User: A tryptophan sits in a loop near the end of my target, the phage tail assembly chaperone-like domain-containing protein from Moritella viscosa. How does this nanobody meet it?

Target: MQENNTNSELGYLDAEMANETKWSTVRVIRDAKLKATDWLVIKYMGSGESLPDAWKQYRSTLRDIPQSGVEPDAIVWPLKPAIS

Starting nanobody: QVQLVESGGGLVQAGGSLRLSCAASGNLYYAHAMGWYRQTPGSQRELVATIGRNYGRNAGNTNYVDSVKGRFTISGDNAKNTVYLQMSSLKPEDTAVYYCNLEKFDARTLGLYDYWGQGTQVTVSS

Structure prediction before any mutation:
């Protein structure tokens, strides 16, 4: 019987997973999100400009997710800034 | 495979309102966010509003470009896999093609992918 009705909003974290496996999955997703912003880092580096603060904060929030103190199921993923 | 079906665009006078809808279907496993972008000829596509799909117990977190804050509201209906953009106090500068977006993680490639609707024209006359 599936008492646990919690698929996370992400559809990948099963309530029956070991906590270590949940965190491993979160870290993989976090790393993919960080990697998706590397082009911006290169763009601003190439122009000699600083990465905008909103993007610095987005990346910092992503890096800090494992130290956030919430359970993996309770993570609120940051959204990309509305600037580029 | 993901499909996005948009509706709600059109011609409206300045100060008016429109509601855009985007229904998502297909493999939505690992879909993290949905939202709306807009584009005018000769410009890059601009993020307008996004909503996260992080929790079932809360409305998802939202983000807006500054120029629409207080006028546009993004919301979601998880049962229908649909997001809405309620646009109020429309201005001529809001005229653009509006595109629905869905961001999805793929565990096989470990990559993030964007899926796009076909776009719907919003024209705001003065």
């Amino acid at each position: 019987m599936q008492e646990n009705n919690t698929n996370s909003e992400l559809g990948y974290l099963d309530a029956e997973m070991a906590n270590e496996t949940k965190w491993s999955t979160v870290r993989v997703i976090r790393d993919a999100k960080l990697k998706a912003t590397d082009w911006l880092v290169i763009k601003y580096m190439g122009s000699g400009e600083s990465l905008p603060d909103a993007w610095k904060q987005y990346r910092s929030t992503l890096r800090d997710i494992p130290q956030s103190g919430v359970e993996p199921d309770a993570i609120v993923w940051p959204l990309k800034p509305a600037i580029s | 495979q993901v499909q996005l079906v948009e509706s709600g665009g059109g011609l409206v006078q300045a100060g008016g309102s429109l509601r855009l809808s985007c229904a998502a279907s297909g493999n939505l496993y690992y879909a993290h966010a949905m939202g709306w972008y807009r584009q005018t000829p000769g410009s890059q596509r601009e993020l307008v509003a996004t909503i996260g799909r992080n929790y079932g117990r809360n409305a998802g977190n939202t983000n807006y470009v500054d120029s629409v804050k207080g006028r546009f509201t993004i919301s979601g209906d998880n049962a229908k896999n649909t997001v809405y953009l309620q646009m109020s106090s429309l201005k001529p500068e809001d005229t653009a093609v509006y595109y629905c977006n869905l961001e999805k993680f793929d565990a096989r490639t470990l990559g993030l992918y964007d899926y796009w609707g076909q776009g719907t024209q919003v024209t705001v006359s003065s």

Expert: All structures and binding effects here come from computation, not experiment. Numbering runs sequentially along each chain, not by an antibody scheme.

That tryptophan is W77. The binder's framework residues N61 and N63 hydrogen-bond to the backbone of target W77 and K80, and both rest against L79. On a target helix, V28, I29, A32 and K33 meet binder H32 from CDR1 and F105 and L112 from CDR3. Binder E103 forms salt bridges with K33 and K80. This nanobody is our initial working design, the reference until something improves on it.

User: What does G56T+L112A do?

Expert: Binder G56, in CDR2, has no lasting contact, while L112 lies against target A32 and K33. The variant is a much poorer predicted binder, with no reliable placement on the target. Alanine may leave the helix uncovered, or threonine may strain a turn that needs glycine; their effects cannot be separated.

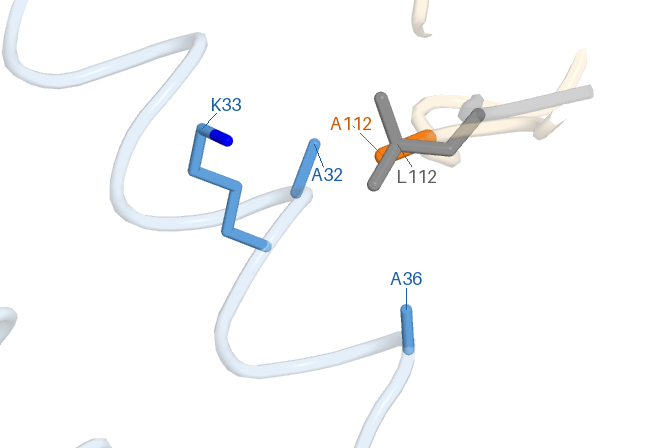
L112A near target A32, K33 and A36, with the old side chain gray, the new one orange and target residues blue. In every panel, a dashed line is a polar contact in that particular model; the text counts only contacts that most of the models share.

User: And Y30W, in CDR1?

Expert: Y30 rests against target L10 and Y12. Computed binding stays about level. Tryptophan keeps Y12 and reaches T25 and I29, and binder Y55 picks up G11 and Y12, but H32 loses its hydrogen bond to K33. These changes may cancel, and Y30 stays.

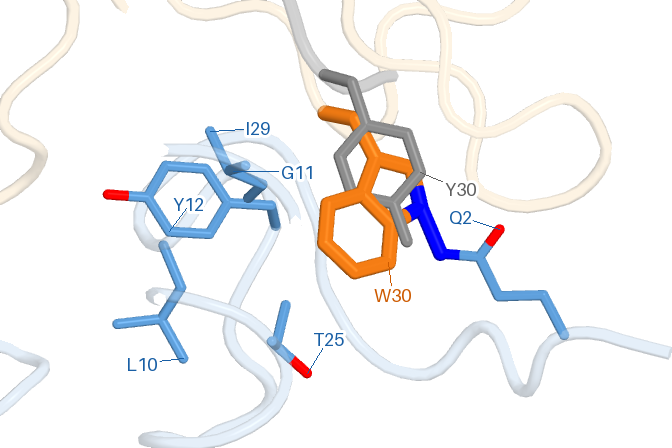
Y30W with target residues including L10, Y12, T25 and I29.

User: How about F105M+L110V?

Expert: In CDR3, F105 covers target V28, I29 and A32, while L110 grazes V28 and A32. Computed binding goes down. Methionine misses A32, valine remains marginal, and the binder moves, taking its Y29 off target Y12. A flexible chain may cover the helix less well than a ring, though either replacement could be responsible.

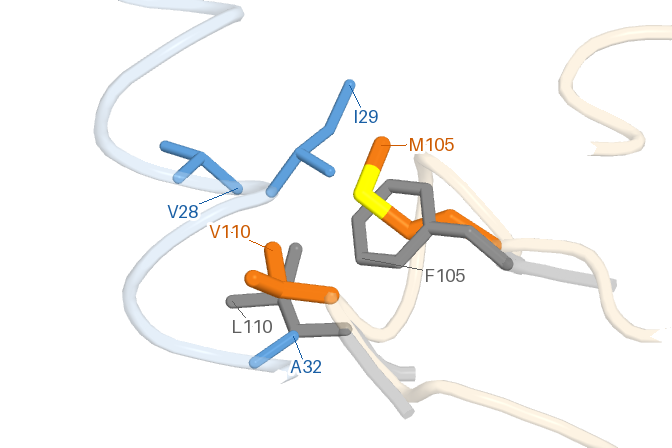
F105M+L110V with target V28, I29 and A32.

User: What about F105I alone?

Expert: This replaces the same ring over V28, I29 and A32. The predicted loss is large, and no trustworthy complex emerges. Hydrophobicity alone seems insufficient: short, branched isoleucine probably cannot reproduce the broad aromatic face.

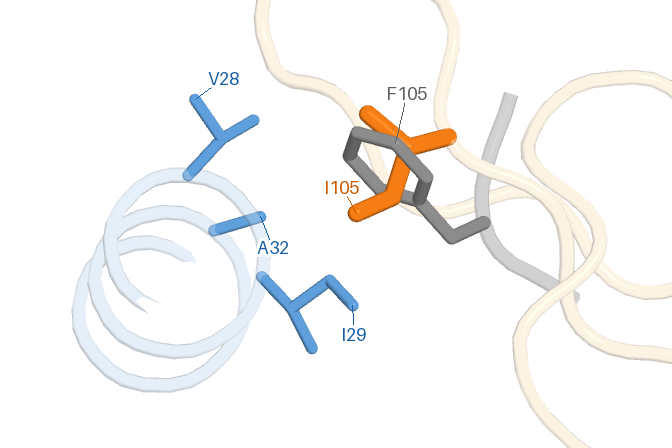
F105I with target V28, I29 and A32.

User: What happens with R53N, in CDR2?

Expert: R53 only brushes target E9. The variant is a poorer predicted binder. Asparagine skims Y12, and the nanobody repositions, bringing its T50 against L79. These contacts do not explain the loss.

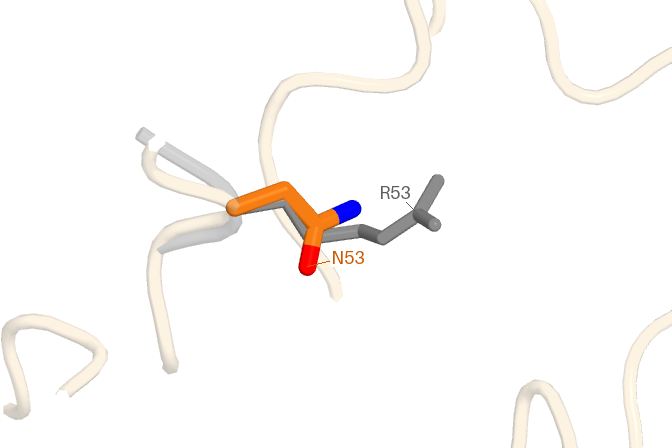
R53N with the old binder overlaid on the new pose and no target residue near enough to draw.

User: And the same replacement further along, R57N?

Expert: R57 makes glancing contact with target A74. Computed binding is essentially unchanged. Asparagine holds no contact, and a shift brings binder L110 against V28 while Y29 leaves Y12. The arginine apparently contributes little. The starting sequence remains the working design.

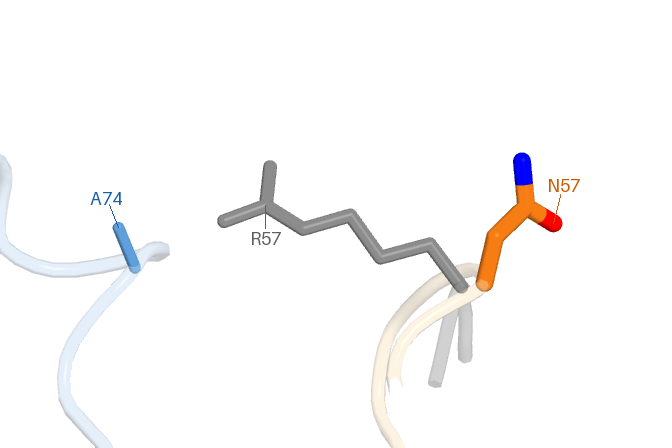
R57N beside target A74.

User: What does A107I+L110T do in CDR3?

Expert: A107 has no persistent contact, and L110 grazes target V28 and A32. Together they bring a predicted gain and enter the working design. I107 brushes T25, and T110 settles against V28. As the binder moves, its H32 meets W77 but loses the hydrogen bond to K33, and Y29 leaves Y12. A closer fit along the helix may help, but neither replacement can be credited alone.

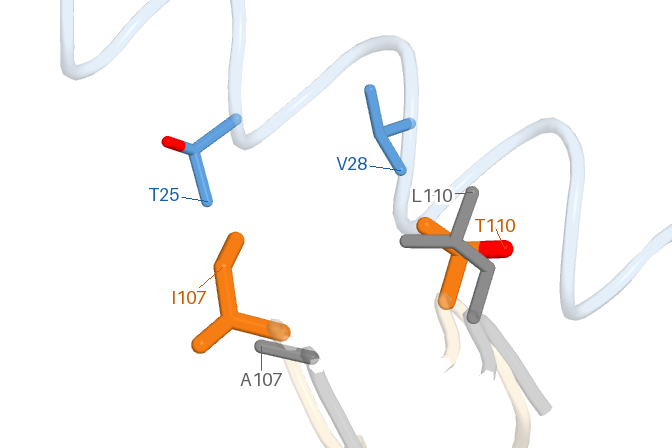
A107I+L110T with target T25 and V28.

User: How does I51P+N54D fare?

Expert: In CDR2, I51 skims target L79, and N54 hydrogen-bonds to the backbone of I75. Computed binding goes down sharply. Proline contacts V76 and L79, but aspartate holds nothing. The binder shifts, gaining framework contacts with L79 and S84 while N61 loses V76 and its bond to the W77 backbone. Proline may distort the strand, and charged aspartate cannot donate a side-chain hydrogen bond as asparagine does. Either could loosen the hold on the target loop.

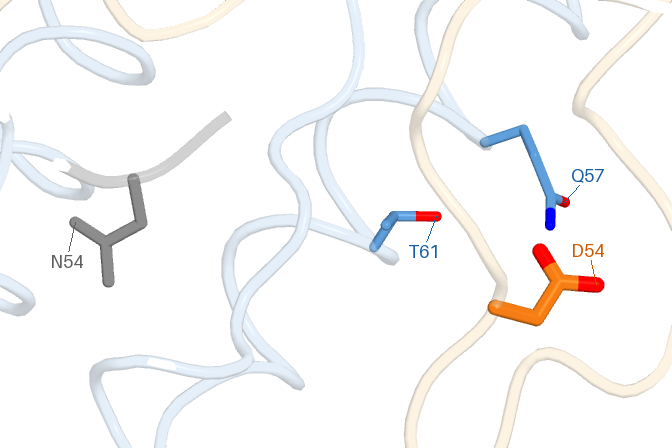
N54D with target Q57 and T61, the old binder overlaid on the new pose.

User: What about G52R?

Expert: Binder G52 makes faint contact with target L79. The result is a large predicted loss, with no dependable binding arrangement. There is probably too little room for a long side chain so near the target loop.

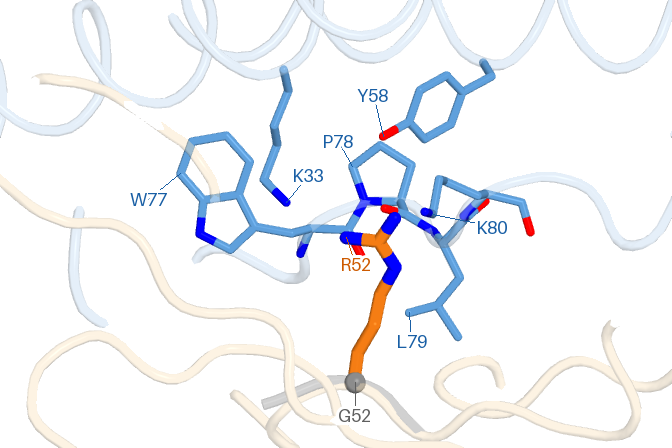
G52R overlaid on the earlier design's pose, with target residues including K33, W77, L79 and K80.

User: And R53M?

Expert: In the working design, R53 has no stable contact. The variant is a better predicted binder, so M53 is carried forward. Methionine lightly meets target W77, and the binder adjusts: H32 regains its hydrogen bond to K33, and Y55 forms one with D73. Since asparagine here gives a predicted loss, removing the charge seems insufficient. A long nonpolar side chain may suit the tryptophan's surroundings.

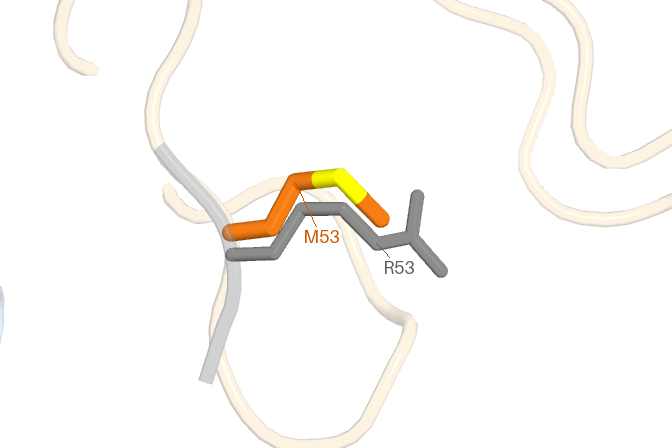
R53M, with no target residue near enough to draw.

User: What does G52K do?

Expert: The glycine still just brushes target L79. Computed binding goes down steeply, and the binder finds no credible position. Lysine, like arginine, probably brings bulk and charge where neither fits.

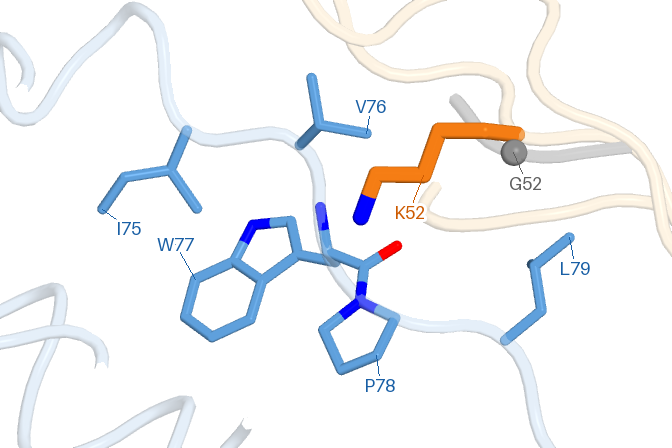
G52K overlaid on the earlier design's pose, with target I75 through L79.

User: What if leucine returns, with T110L?

Expert: T110 lies against target V28. There is no clear predicted gain or loss, so threonine stays. Leucine also meets V28, while binder H32 gains a hydrogen bond to W77 and T50 contacts L79. This tolerance suggests that A107I matters more in the earlier pair, although the surrounding sequence now differs.

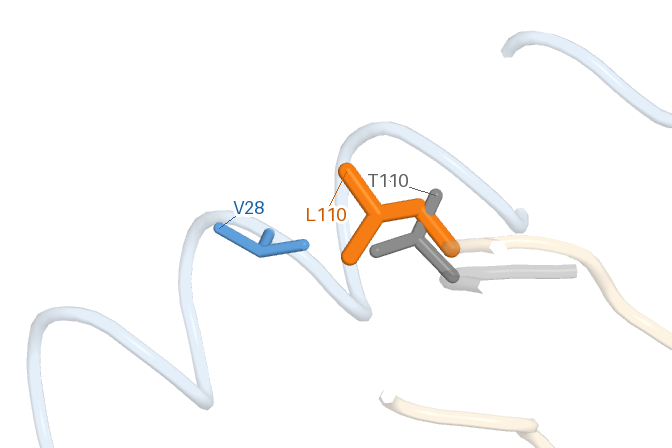
T110L beside target V28.

User: And A59V, in CDR2?

Expert: A59 sits at the fringe of target V76. Computed binding holds steady. Valine makes the same faint contact, so its extra carbons seem to find little to cover. Alanine is retained.

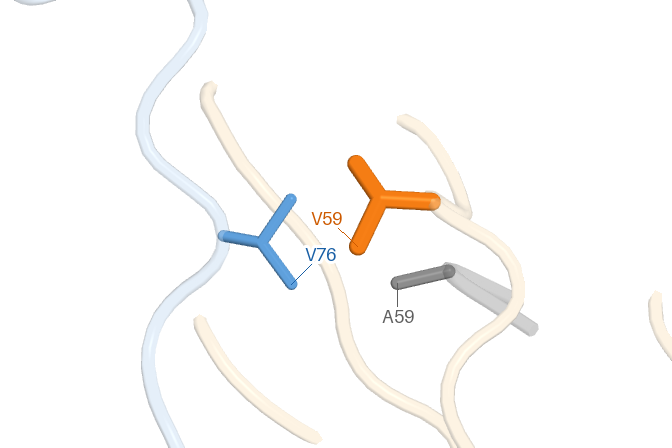
A59V beside target V76.

User: How about N54R?

Expert: N54 hydrogen-bonds to the backbone of target I75. The variant is a comparable predicted binder and is not adopted. Arginine bonds to the backbone of D73 instead. Both side chains can donate to backbone carbonyls, which may explain why they are interchangeable here.

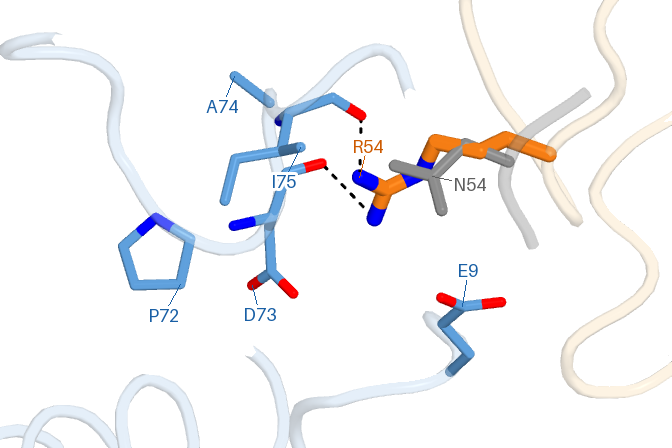
N54R with target E9 and P72 through I75, the old binder overlaid on the new pose.

User: What happens with H32L?

Expert: Binder H32 lies against target I29, K33 and W77 and hydrogen-bonds to K33. Computed binding goes up, and L32 joins the working design. Leucine keeps those neighbours without the hydrogen bond. Binder N54 gains bonds to W77 and the P72 backbone, while Y30 loses I29 and Y55 loses its bond to D73. Leucine probably suits the greasy surface formed by isoleucine, tryptophan and the lysine's carbon stem better than polar histidine does.

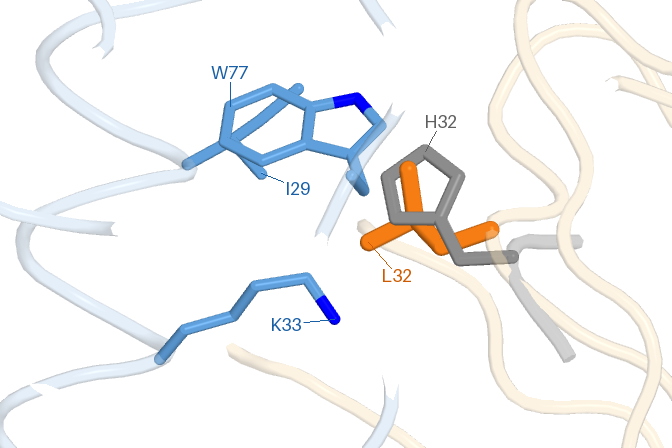
H32L with target I29, K33 and W77.

User: And G52W?

Expert: This again replaces the glycine skimming target L79. The variant is a far poorer predicted binder. Tryptophan contacts V76, W77 and L79, but the nanobody binds in a different orientation. Since an uncharged residue also gives a predicted loss, size is the likely shared problem at this position.

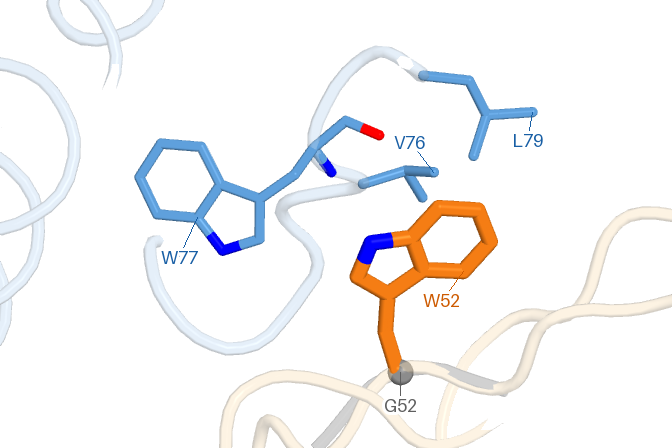
G52W with target V76, W77 and L79, the old binder overlaid on the new pose.

User: What about I51V?

Expert: I51 is only loosely in touch with target L79. Computed binding hardly moves. Valine is equally marginal, and binder V65 picks up A82. Both side chains are branched and nonpolar, so they probably support the strand similarly. Isoleucine remains.

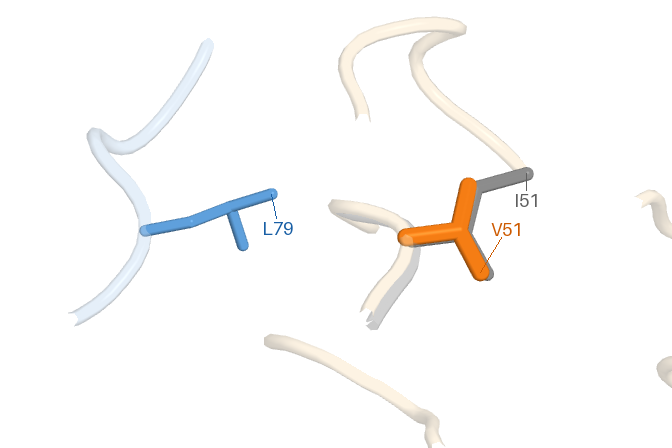
I51V beside target L79.

User: And F105Y?

Expert: F105 now covers target V28 and I29. Predicted binding is about the same, and phenylalanine stays. Tyrosine preserves both contacts and adds T25. Set beside the isoleucine result, this suggests that the ring matters and the hydroxyl adds little.

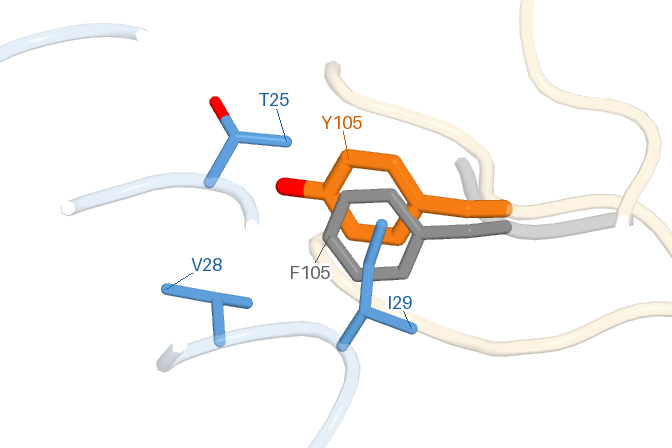
F105Y with target T25, V28 and I29.

User: Which design comes out best overall?

Expert: The one carrying H32L+R53M+A107I+L110T. It is a far better predicted binder than the start, with a confidently modelled interface.

Final nanobody: QVQLVESGGGLVQAGGSLRLSCAASGNLYYALAMGWYRQTPGSQRELVATIGMNYGRNAGNTNYVDSVKGRFTISGDNAKNTVYLQMSSLKPEDTAVYYCNLEKFDIRTTGLYDYWGQGTQVTVSS

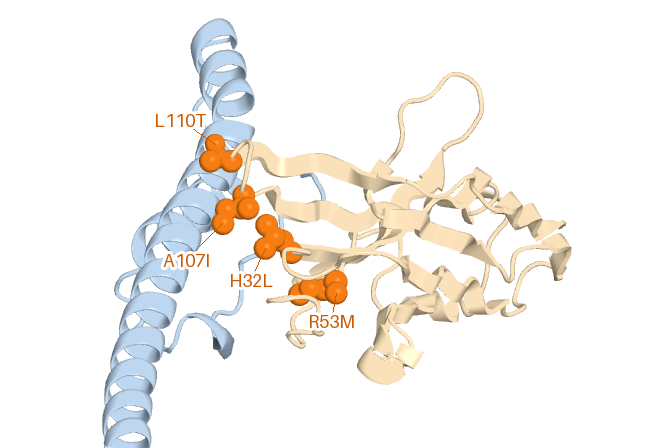
The final complex, with the target pale blue, the binder pale orange and side chains that differ from the start as orange spheres.

User: So what does this target want from a binder?

Expert: The predictions favor nonpolar cover for its helix and hydrogen bonds along the backbone of its loop. On the helix, they favor an aromatic ring at binder position 105 over V28 and I29, and leucine at 32 between I29, K33 and W77. Binder L112 covers A32 and K33, though it is never replaced alone. Position 110 accepts threonine or leucine against V28, and isoleucine at 107 probably helps.

Along the loop, they favor a hydrogen-bond donor at binder position 54 and methionine over arginine or asparagine at 53. Binder N61 and N63 hold the backbone of target W77 and K80 and flank L79, while E103 pairs with K33. These contacts persist, but no variant tests them directly.

The predictions argue against bulk at binder position 52, isoleucine at 105, and the pairs G56T+L112A, F105M+L110V and I51P+N54D. Extra contacts appear to offer little when they pull the binder out of its fit against the helix and loop.